# Fitting a minibinder to an N-acetyltransferase surface

The surface covered by this binder consists of an exposed helix, the loop leading into it, and a neighbouring patch of strand and loop rich in aromatic residues and prolines. It belongs to the target, an N-acetyltransferase family protein from Micrococcales.

Target sequence: MAHHFRDAIAADDVALAEIYGHYVSTTVVTFDIVEVTPEIMTAKRVAVEESGLPFIVAVDENERVLGYAAMFPWRPKAAYKHTVEGSIYLSPAATGQGVGGALLTELLERGRQIGIREVIAVISDEGTEASVHLHQKLGFESIGHLKRVGFKFGRWVGTYLLQKSLDA

Starting minibinder, 85 residues: SRRRRRRLRRMIQRLLVLFVEANSKRSSDEERREARREIEAIRREYARDAANAGDDDEESAQLSAQVAWMLGAYASGLWFYYFPQ

In silico complex, binder last:
Amino acid sequence: MAHHFRDAIAADDVALAEIYGHYVSTTVVTFDIVEVTPEIMTAKRVAVEESGLPFIVAVDENERVLGYAAMFPWRPKAAYKHTVEGSIYLSPAATGQGVGGALLTELLERGRQIGIREVIAVISDEGTEASVHLHQKLGFESIGHLKRVGFKFGRWVGTYLLQKSLDA
Amino acid sequence: SRRRRRRLRRMIQRLLVLFVEANSKRSSDEERREARREIEAIRREYARDAANAGDDDEESAQLSAQVAWMLGAYASGLWFYYFPQ
């Protein structure tokens, strides 16, 4: 699938809300339970930008958003400055076509360029085998499994923790 | 109740936007002050909702806990960590 990468812009926020909102309302791949609006995605994007971290989109030849990826500070202490959580979501129509691996690769490169040294992925343990495999293929190491940490749709869900050093 | 769940969901949605407006470099000083006033209004609304709650369904409890946690995190400067990753 033909695509290219760029920073997300305000014009993308409706599409970002559609992509993320789909996963929020229909899956456990995110533990968010409240309906997503374009204004919420505007706020998220602005907060990431003002933290100096990447928030990027994959777009097709017609500028249709295929997916997005972003980095978030790991925790609110100065010692964690070089460590982030990475996050990636694809439009359902864009899955299974190599876009996810390319977008994650681009996100990691942008992080490396701005001094990020460690990237953590937190991946729900239901219906996410392809995502775990993709992250491992890109050099993330499985470091743990937190069982029964989220509660959504009336049931407990765990998370896999994966980590990649960008120094290597 | 369904009505209470809708109120709590709207509070959460609005707080996410207001936290950024209150702290963004892109906001004017007046916009930041207005966002802070609205956050305080939501705090008062939530306090009334919590004081009058007889509803104990699981979703209402989760939503109420999220509003309470968001308001506490805002007061301590940790609001950014309420954007889901």
């Amino acid at each position: 699938m033909a695509h290219h990468f760029r920073d997300a812009i305000a014009a993308d926020d409706v599409a970002l809300a559609e992509i993320y909102g789909h996963y929020v309302s229909t899956t456990v791949v995110t533990f968010d339970i409240v309906e997503v609006t374009p204004e919420i995605m505007t706020a998220k994007r602005v907060a990431v930008e003002e933290s100096g971290l990447p928030f990027i989109v994959a777009v097709d030849e017609n500028e249709r958003v295929l997916g997005y990826a972003a980095m978030f500070p790991w925790r609110p202490k100065a010692a964690y400055k070089h460590t982030v959580e990475g996050s990636i979501y694809l439009s359902p129509a864009a899955t299974g076509q190599g876009v996810g691996g390319a977008l994650l690769t681009e996100l990691l490169e942008r992080g490396r360029q701005i001094g990020i040294r460690e990237v953590i992925a937190v991946i729900s343990d239901e219906g996410t085998e392809a995502s775990v495999h993709l992250h491992q293929k890109l050099g993330f190491e499985s470091i743990g499994h937190l069982k029964r940490v989220g509660f959504k749709f009336g049931r407990w869900v765990g998370t896999y923790l994966l980590q990649k050093s960008l120094d290597a | 109740s369904r009505r209470r769940r809708r109120r709590l969901r709207r509070m959460i949605q609005r707080l996410l936007v207001l936290f950024v407006e209150a702290n963004s470099k892109r906001s004017s000083d007046e916009e930041r002050r207005e966002a802070r006033r609205e956050i305080e209004a939501i705090r008062r609304e939530y306090a009334r909702d919590a004081a009058n709650a007889g509803d104990d369904d699981e979703e209402s409890a989760q939503l109420s806990a999220q509003v309470a946690w968001m308001l506490g995190a805002y007061a301590s400067g940790l609001w950014f960590y309420y954007f889901p990753q």

All structures and shifts in binding described here are computed, with none measured in an experiment. Each round makes changes to the parent, meaning the best design so far. Target residues are always introduced as such, and all other residues belong to the binder.

## Round 1: R9K/P84K

Q: R9, in helix 1, hydrogen-bonds to the backbone of target I33 and rests on target V34. The backbone of P84, in the tail, hydrogen-bonds to target K44. What happens to binding with R9K/P84K?

A: It is predicted to stay put, so the parent is kept. K9 retains only the packing. K84 trades the old bond for contact with target F72, a salt bridge to target E85 and hydrogen bonds to the backbone of target P73 and W74. Gains and losses may cancel.

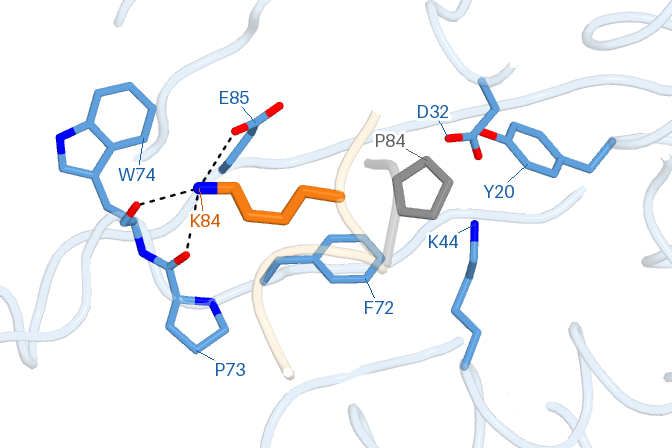
P84K near target K44, F72 and E85, with the old side chain grey, the new one orange and target residues blue. In every panel, a dashed line is a polar contact in that particular model; only those that persist from model to model count as bonds in the text.

## Round 2: R9I/P84W

Q: R9 holds target I33 and V34, while P84 meets target K44. Should the hydrophobic pair R9I/P84W be avoided?

A: Yes, predicted binding drops. I9 only grazes target V34. W84 lies against target F72 and P73, bonding to the latter's backbone, but V17 loses target I40 and Y81 loses target R75. The new packing apparently cannot repay these losses.

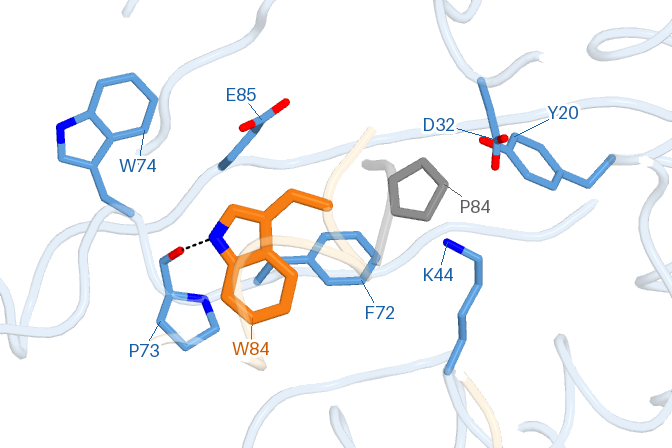
P84W beside target F72, P73 and W74.

## Round 3: S24W/Y81I

Q: Loop residue S24 hydrogen-bonds to target E50, and Y81 in helix 4 nestles against target P73, R75 and P76. Is complex formation favoured or disfavoured by S24W/Y81I?

A: Strongly disfavoured, in the prediction. No reliable bound arrangement emerges, so the new contacts are unknown. Losing serine's hydrogen bond or tyrosine's flat ring, a good partner for prolines, could be responsible.

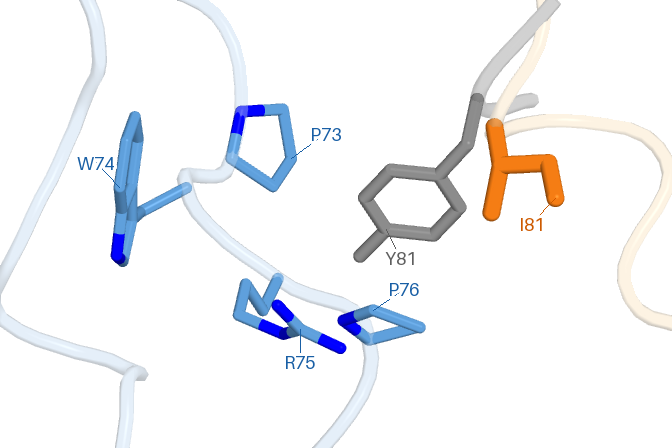
Y81I with target P73, W74, R75 and P76.

## Round 4: Q13N/L16A

Q: In helix 1, Q13 touches target V34 and I40 and hydrogen-bonds to the backbone of target E35. L16 also leans on target I40. Does Q13N/L16A leave binding better or worse than the parent's?

A: Far worse, as modelled. N13 keeps only target I40, A16 scarcely reaches it, and V17 loses it, although F83 gains contacts with target K44 and A47. The shorter side chains probably leave helix 1 poorly seated.

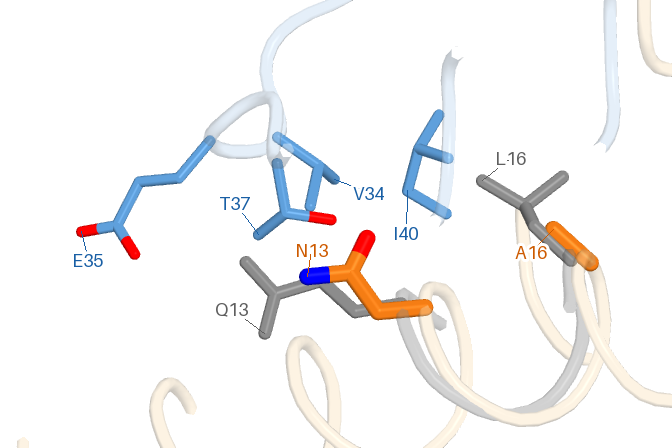
Q13N/L16A facing target V34, E35, T37 and I40.

## Round 5: L63E/Q85V

Q: L63, in helix 3, covers target I33, and the terminal Q85 sits against target F72. How does binding respond to L63E/Q85V?

A: It is expected to fall sharply. E63 hardly meets target I33, and V85 merely brushes several target residues, including F72 and E85. Placing a charge beside a hydrophobic isoleucine is a plausible cost, though either change could contribute.

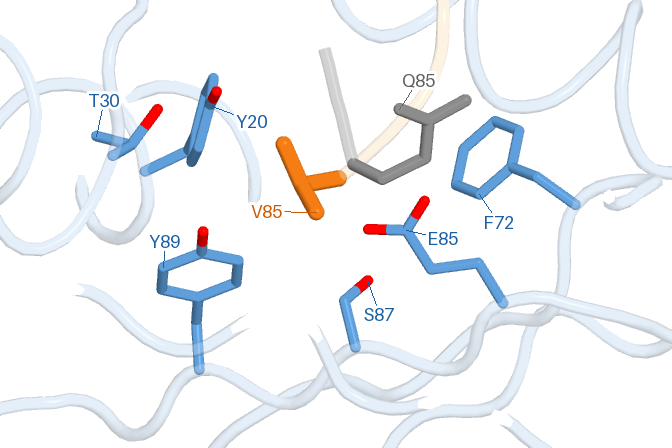
Q85V among target Y20, T30, F72 and E85.

## Round 6: R9Q/Q13L

Q: R9 and Q13 hydrogen-bond to the backbone of target I33 and E35, respectively, and both touch target V34. Is R9Q/Q13L a pair to avoid?

A: Yes, computed binding drops steeply, and the binder cannot be placed with confidence. Leucine's side chain cannot form hydrogen bonds and glutamine has less reach than arginine, so both ties to this target loop may fail.

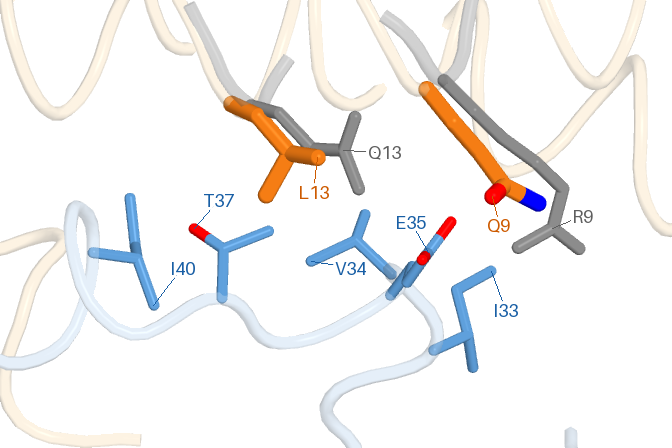
R9Q/Q13L alongside target I33, V34, E35 and I40.

## Round 7: L16A/P84H

Q: L16 contacts target I40, and the P84 backbone bonds to target K44. Does L16A/P84H favour or disfavour the complex?

A: Neither; predicted binding is about equal, and the parent stays. A16 only skims target I40 and A43. H84 meets target F72, W74 and E85 and bonds to the backbone of target P73. Tolerance of L16A here points towards Q13N as the trouble in round 4, unless H84 is masking a loss.

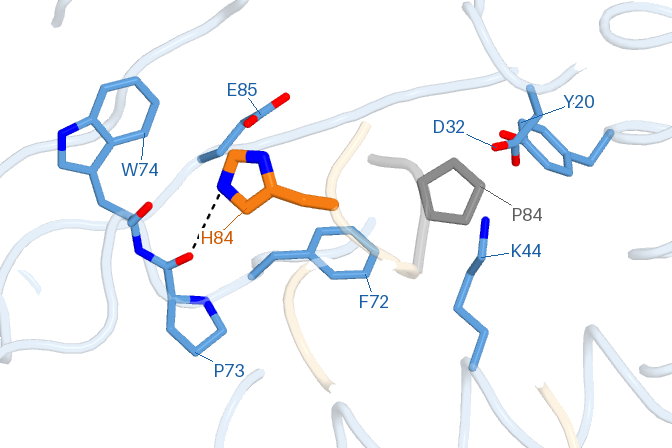
P84H near target F72, P73, W74 and E85.

## Round 8: R9Y/K25V

Q: R9 engages target I33 and V34, while loop residue K25 hydrogen-bonds through its backbone to target E50. Is binding better or worse with R9Y/K25V?

A: Much worse, by prediction. Y9 still rests on target V34 but lacks the hydrogen bond, and V25 has only slight contact with target E50. Losing a polar attachment towards each end of helix 1 may loosen it.

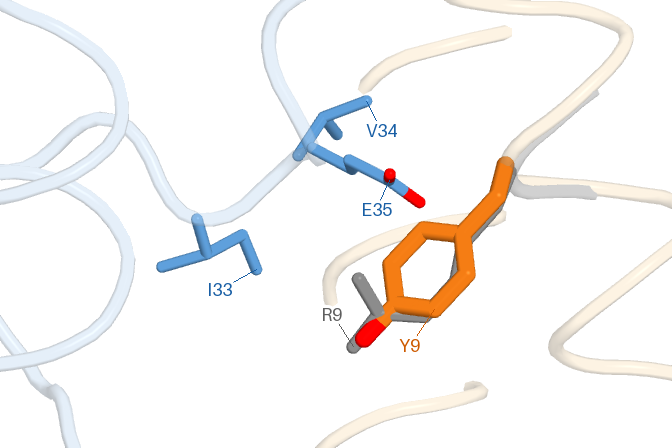
R9Y next to target I33, V34 and E35.

## Round 9: Y81F/P84N

Q: Y81 lies on target P73, R75 and P76, and P84 bonds to target K44. What happens to binding in the Y81F/P84N variant?

A: It is expected to hold steady, and neither change is carried forward. F81 keeps the same partners, while N84 touches target F72 and bonds to the backbone of target P73. The ring at position 81 seems to matter more than its hydroxyl.

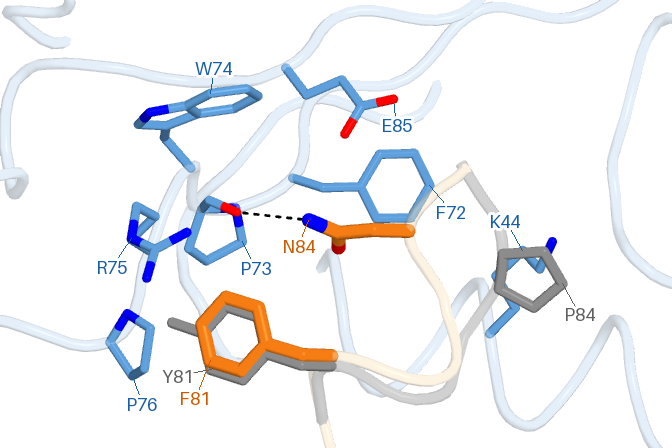
Y81F/P84N with target K44, F72, P73, R75 and P76.

## Round 10: Q13F/L16K

Q: Q13 contacts target V34 and E35 and shares target I40 with L16. Should Q13F/L16K be avoided?

A: Yes, modelled binding is far poorer, with no dependable structure for the complex. Phenylalanine cannot replace glutamine's hydrogen bond, and lysine brings charge to a hydrophobic spot. Either could be damaging.

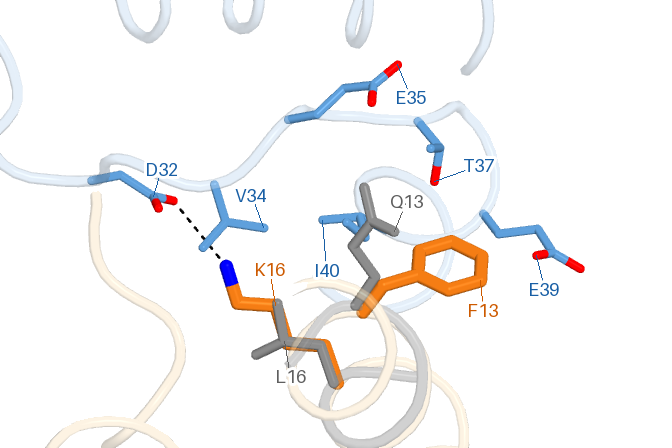
Q13F/L16K near target V34, E35, E39 and I40.

## Round 11: Q13R/V17K

Q: Q13 spans target V34, E35 and I40. One helical turn along, V17 presses on target E39 and I40. Is complex formation favoured or disfavoured by Q13R/V17K?

A: Heavily disfavoured, as computed, and no trustworthy placement is found. Positive charges might seem suited to the nearby target glutamates, but these long side chains probably disrupt the close fit around target I40.

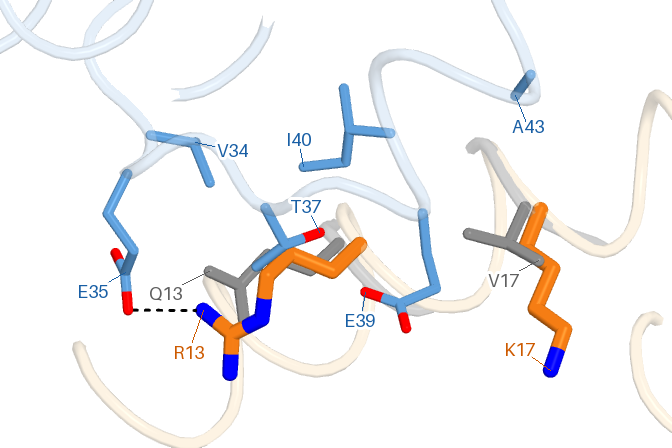
Q13R/V17K opposite target E35, E39 and I40.

## Round 12: W69Q/G72A

Q: W69 and G72 sit in helix 3, and neither has a lasting contact with the target. Does W69Q/G72A leave binding better or worse?

A: Better, in the prediction, and this variant becomes the parent. Q69 and A72 make no steady target contact either, though the F83 backbone gains a hydrogen bond to target K44. Direct contacts explain little here. Alanine suits a helix better than glycine, so a steadier fold is possible, but neither change is tested alone.

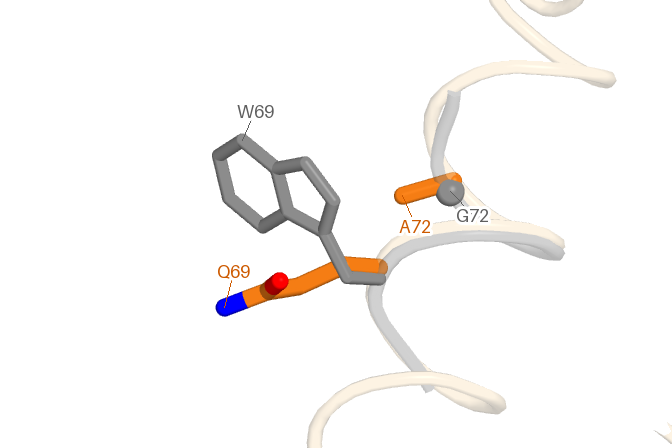
W69Q/G72A, with no target residue close enough to be drawn.

## Round 13: S24K/Q85Y

Q: In the new parent, S24 hydrogen-bonds to target E50, and Q85 lightly brushes target F31, D32 and E85. What does S24K/Q85Y do to binding?

A: Predicted binding goes down. K24 lies on target V46 without pairing with target E50, and R26 loses its contact with target V46. Y85 meets target F31 and bonds through its backbone to target Y20, while R14 gains a salt bridge to target E39. Disturbing the loop around S24 may outweigh these additions.

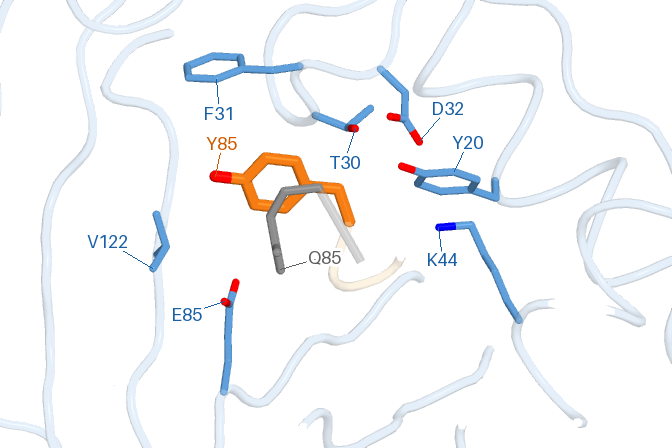
Q85Y among target Y20, F31, D32 and E85.

## Round 14: L16Y/P84K

Q: L16 leans on target I40, and P84 now rests against target F72. Should L16Y/P84K be avoided?

A: No, it boosts predicted binding, and both changes join the parent. Y16 keeps the contact with target I40. K84 retains target F72 and adds a salt bridge to target E85 and hydrogen bonds to the backbone of target P73 and W74. Q62 gains target I33, and F83 gains target A47 while losing its bond to target K44.

Lysine seems well matched here, with a hydrocarbon stem for the aromatic ring and a charged tip for the acid. R9K may have hidden that benefit in round 1, but Y16 or the altered helix 3 could also account for the difference.

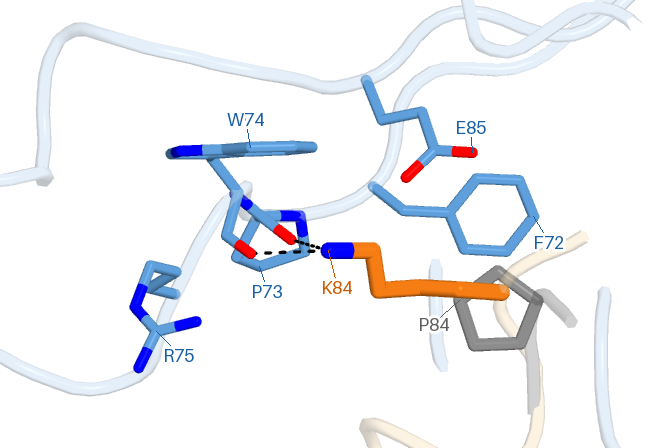
P84K beside target F72, P73, W74 and E85.

## Round 15: R26H/F83D

Q: Loop residue R26 forms salt bridges with target E49 and E50, touches target V46 and lies near the like-charged target R45. F83, in helix 4, fits against target A43, K44, A47 and F72. Does R26H/F83D favour or disfavour the complex?

A: The model disfavours it. H26 barely reaches target E50. D83 forms a salt bridge with target K44 but approaches the negative target D32. The new ion pair probably cannot replace arginine's bridges and the aromatic packing.

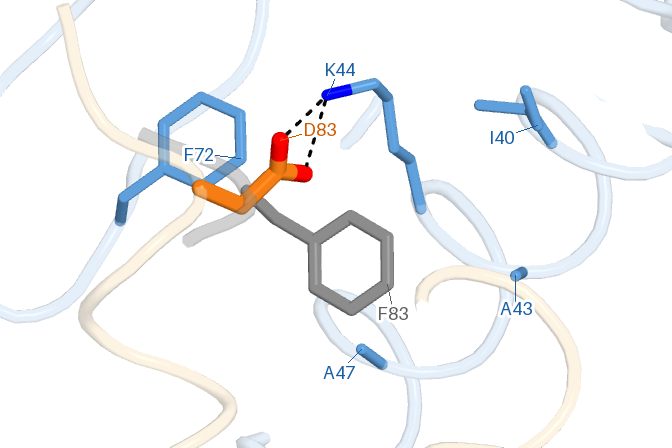
F83D with target A43, K44, A47 and F72.

## Round 16: I12Y/Y81K

Q: I12, in helix 1, touches target V34, and Y81 covers target P73, R75 and P76. Is binding better or worse with I12Y/Y81K?

A: It is predicted to be far worse. K81 finds no stable partner. Y12 keeps target V34 and hydrogen-bonds to target D32, and Y16 gains target A43 and K44. However, R9 loses its links to target I33 and E35, and V17 leaves target I40. Both the missing ring and a shifted helix 1 may contribute.

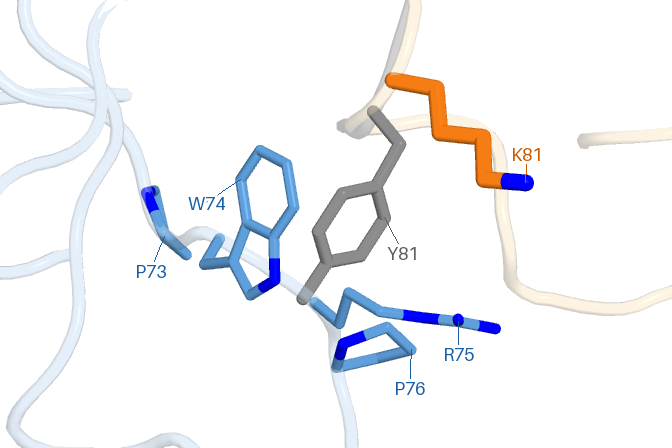
Y81K near target P73, W74, R75 and P76.

## Round 17: W79F/Y81F

Q: In helix 4, W79 just grazes target A47, while Y81 sits on target P73, R75 and P76. What happens to binding with W79F/Y81F?

A: It is expected to go down. F79 has no persistent target contact, and F81 keeps tyrosine's partners, so the contacts offer little explanation. Since Y81F is tolerated in round 9, though in a different setting, suspicion falls on W79F. The larger ring may support the binder's own fold.

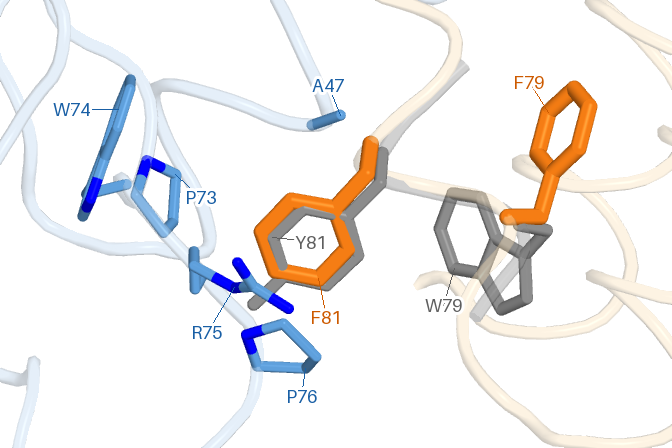
W79F/Y81F with target A47, P73, R75 and P76.

## Round 18: L63I/Y81N

Q: L63 rests on target I33, and Y81 on target P73, R75 and P76. Is L63I/Y81N a pair to avoid?

A: Yes, computed binding drops, and the parent stands. I63 only skims target I33, and N81 only skims target W74. R9 again loses target I33 and E35, and V17 loses target I40. Poorer packing at the changed sites may unsettle the wider interface.

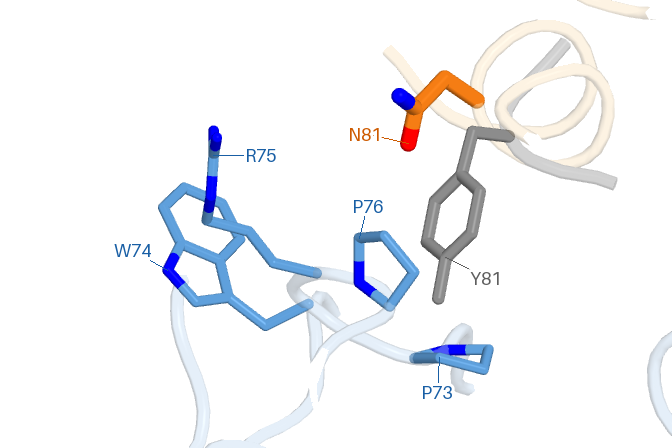
Y81N alongside target P73, W74, R75 and P76.

## The resulting design

The best design is the parent from round 14. It carries L16Y/W69Q/G72A/P84K, has a confidently modelled interface and is predicted to bind better than the starting design.

Final sequence: SRRRRRRLRRMIQRLYVLFVEANSKRSSDEERREARREIEAIRREYARDAANAGDDDEESAQLSAQVAQMLAAYASGLWFYYFKQ

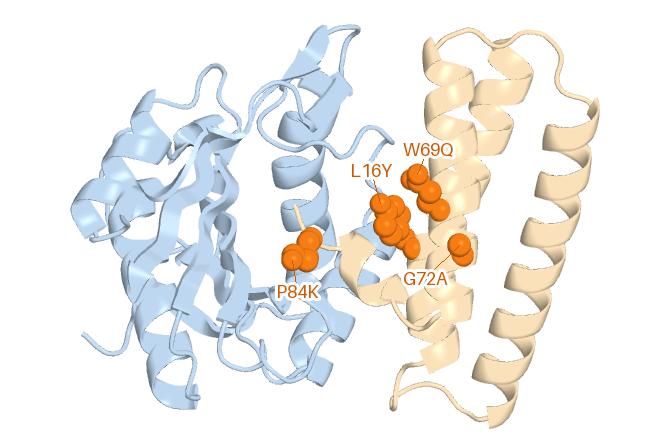
The whole final complex, with the target pale blue, the binder pale orange and side chains that differ from the start as orange spheres.

## What this target wants from a binder

Along helix 1, the predictions favour R9 and Q13, which can reach the backbone of target I33 and E35. Around them, uncharged I12, Y16, V17 and V20 cover target V34, I40, A43 and V46. In the following loop, S24, the K25 backbone and positive R26 supply partners for the acidic patch at target E49 and E50.

In helix 3, L63 offers a hydrophobic face to target I33, and E58 and Q62 meet target F151. Helix 4 contributes aromatic rings: F80 and F83 near target A47 and F72, and Y81 against target P73 and P76. Lysine at 84, facing target E85, is favoured together with Y16. Away from the main contacts, the predictions favour the Q69/A72 pair and keeping W79.

They disfavour variants that replace Q13, remove the ring at 81 or 83, disturb the loop at 24 to 26, or put charge against target I33 or I40. Because all changes come in pairs, these preferences for individual positions remain inferences.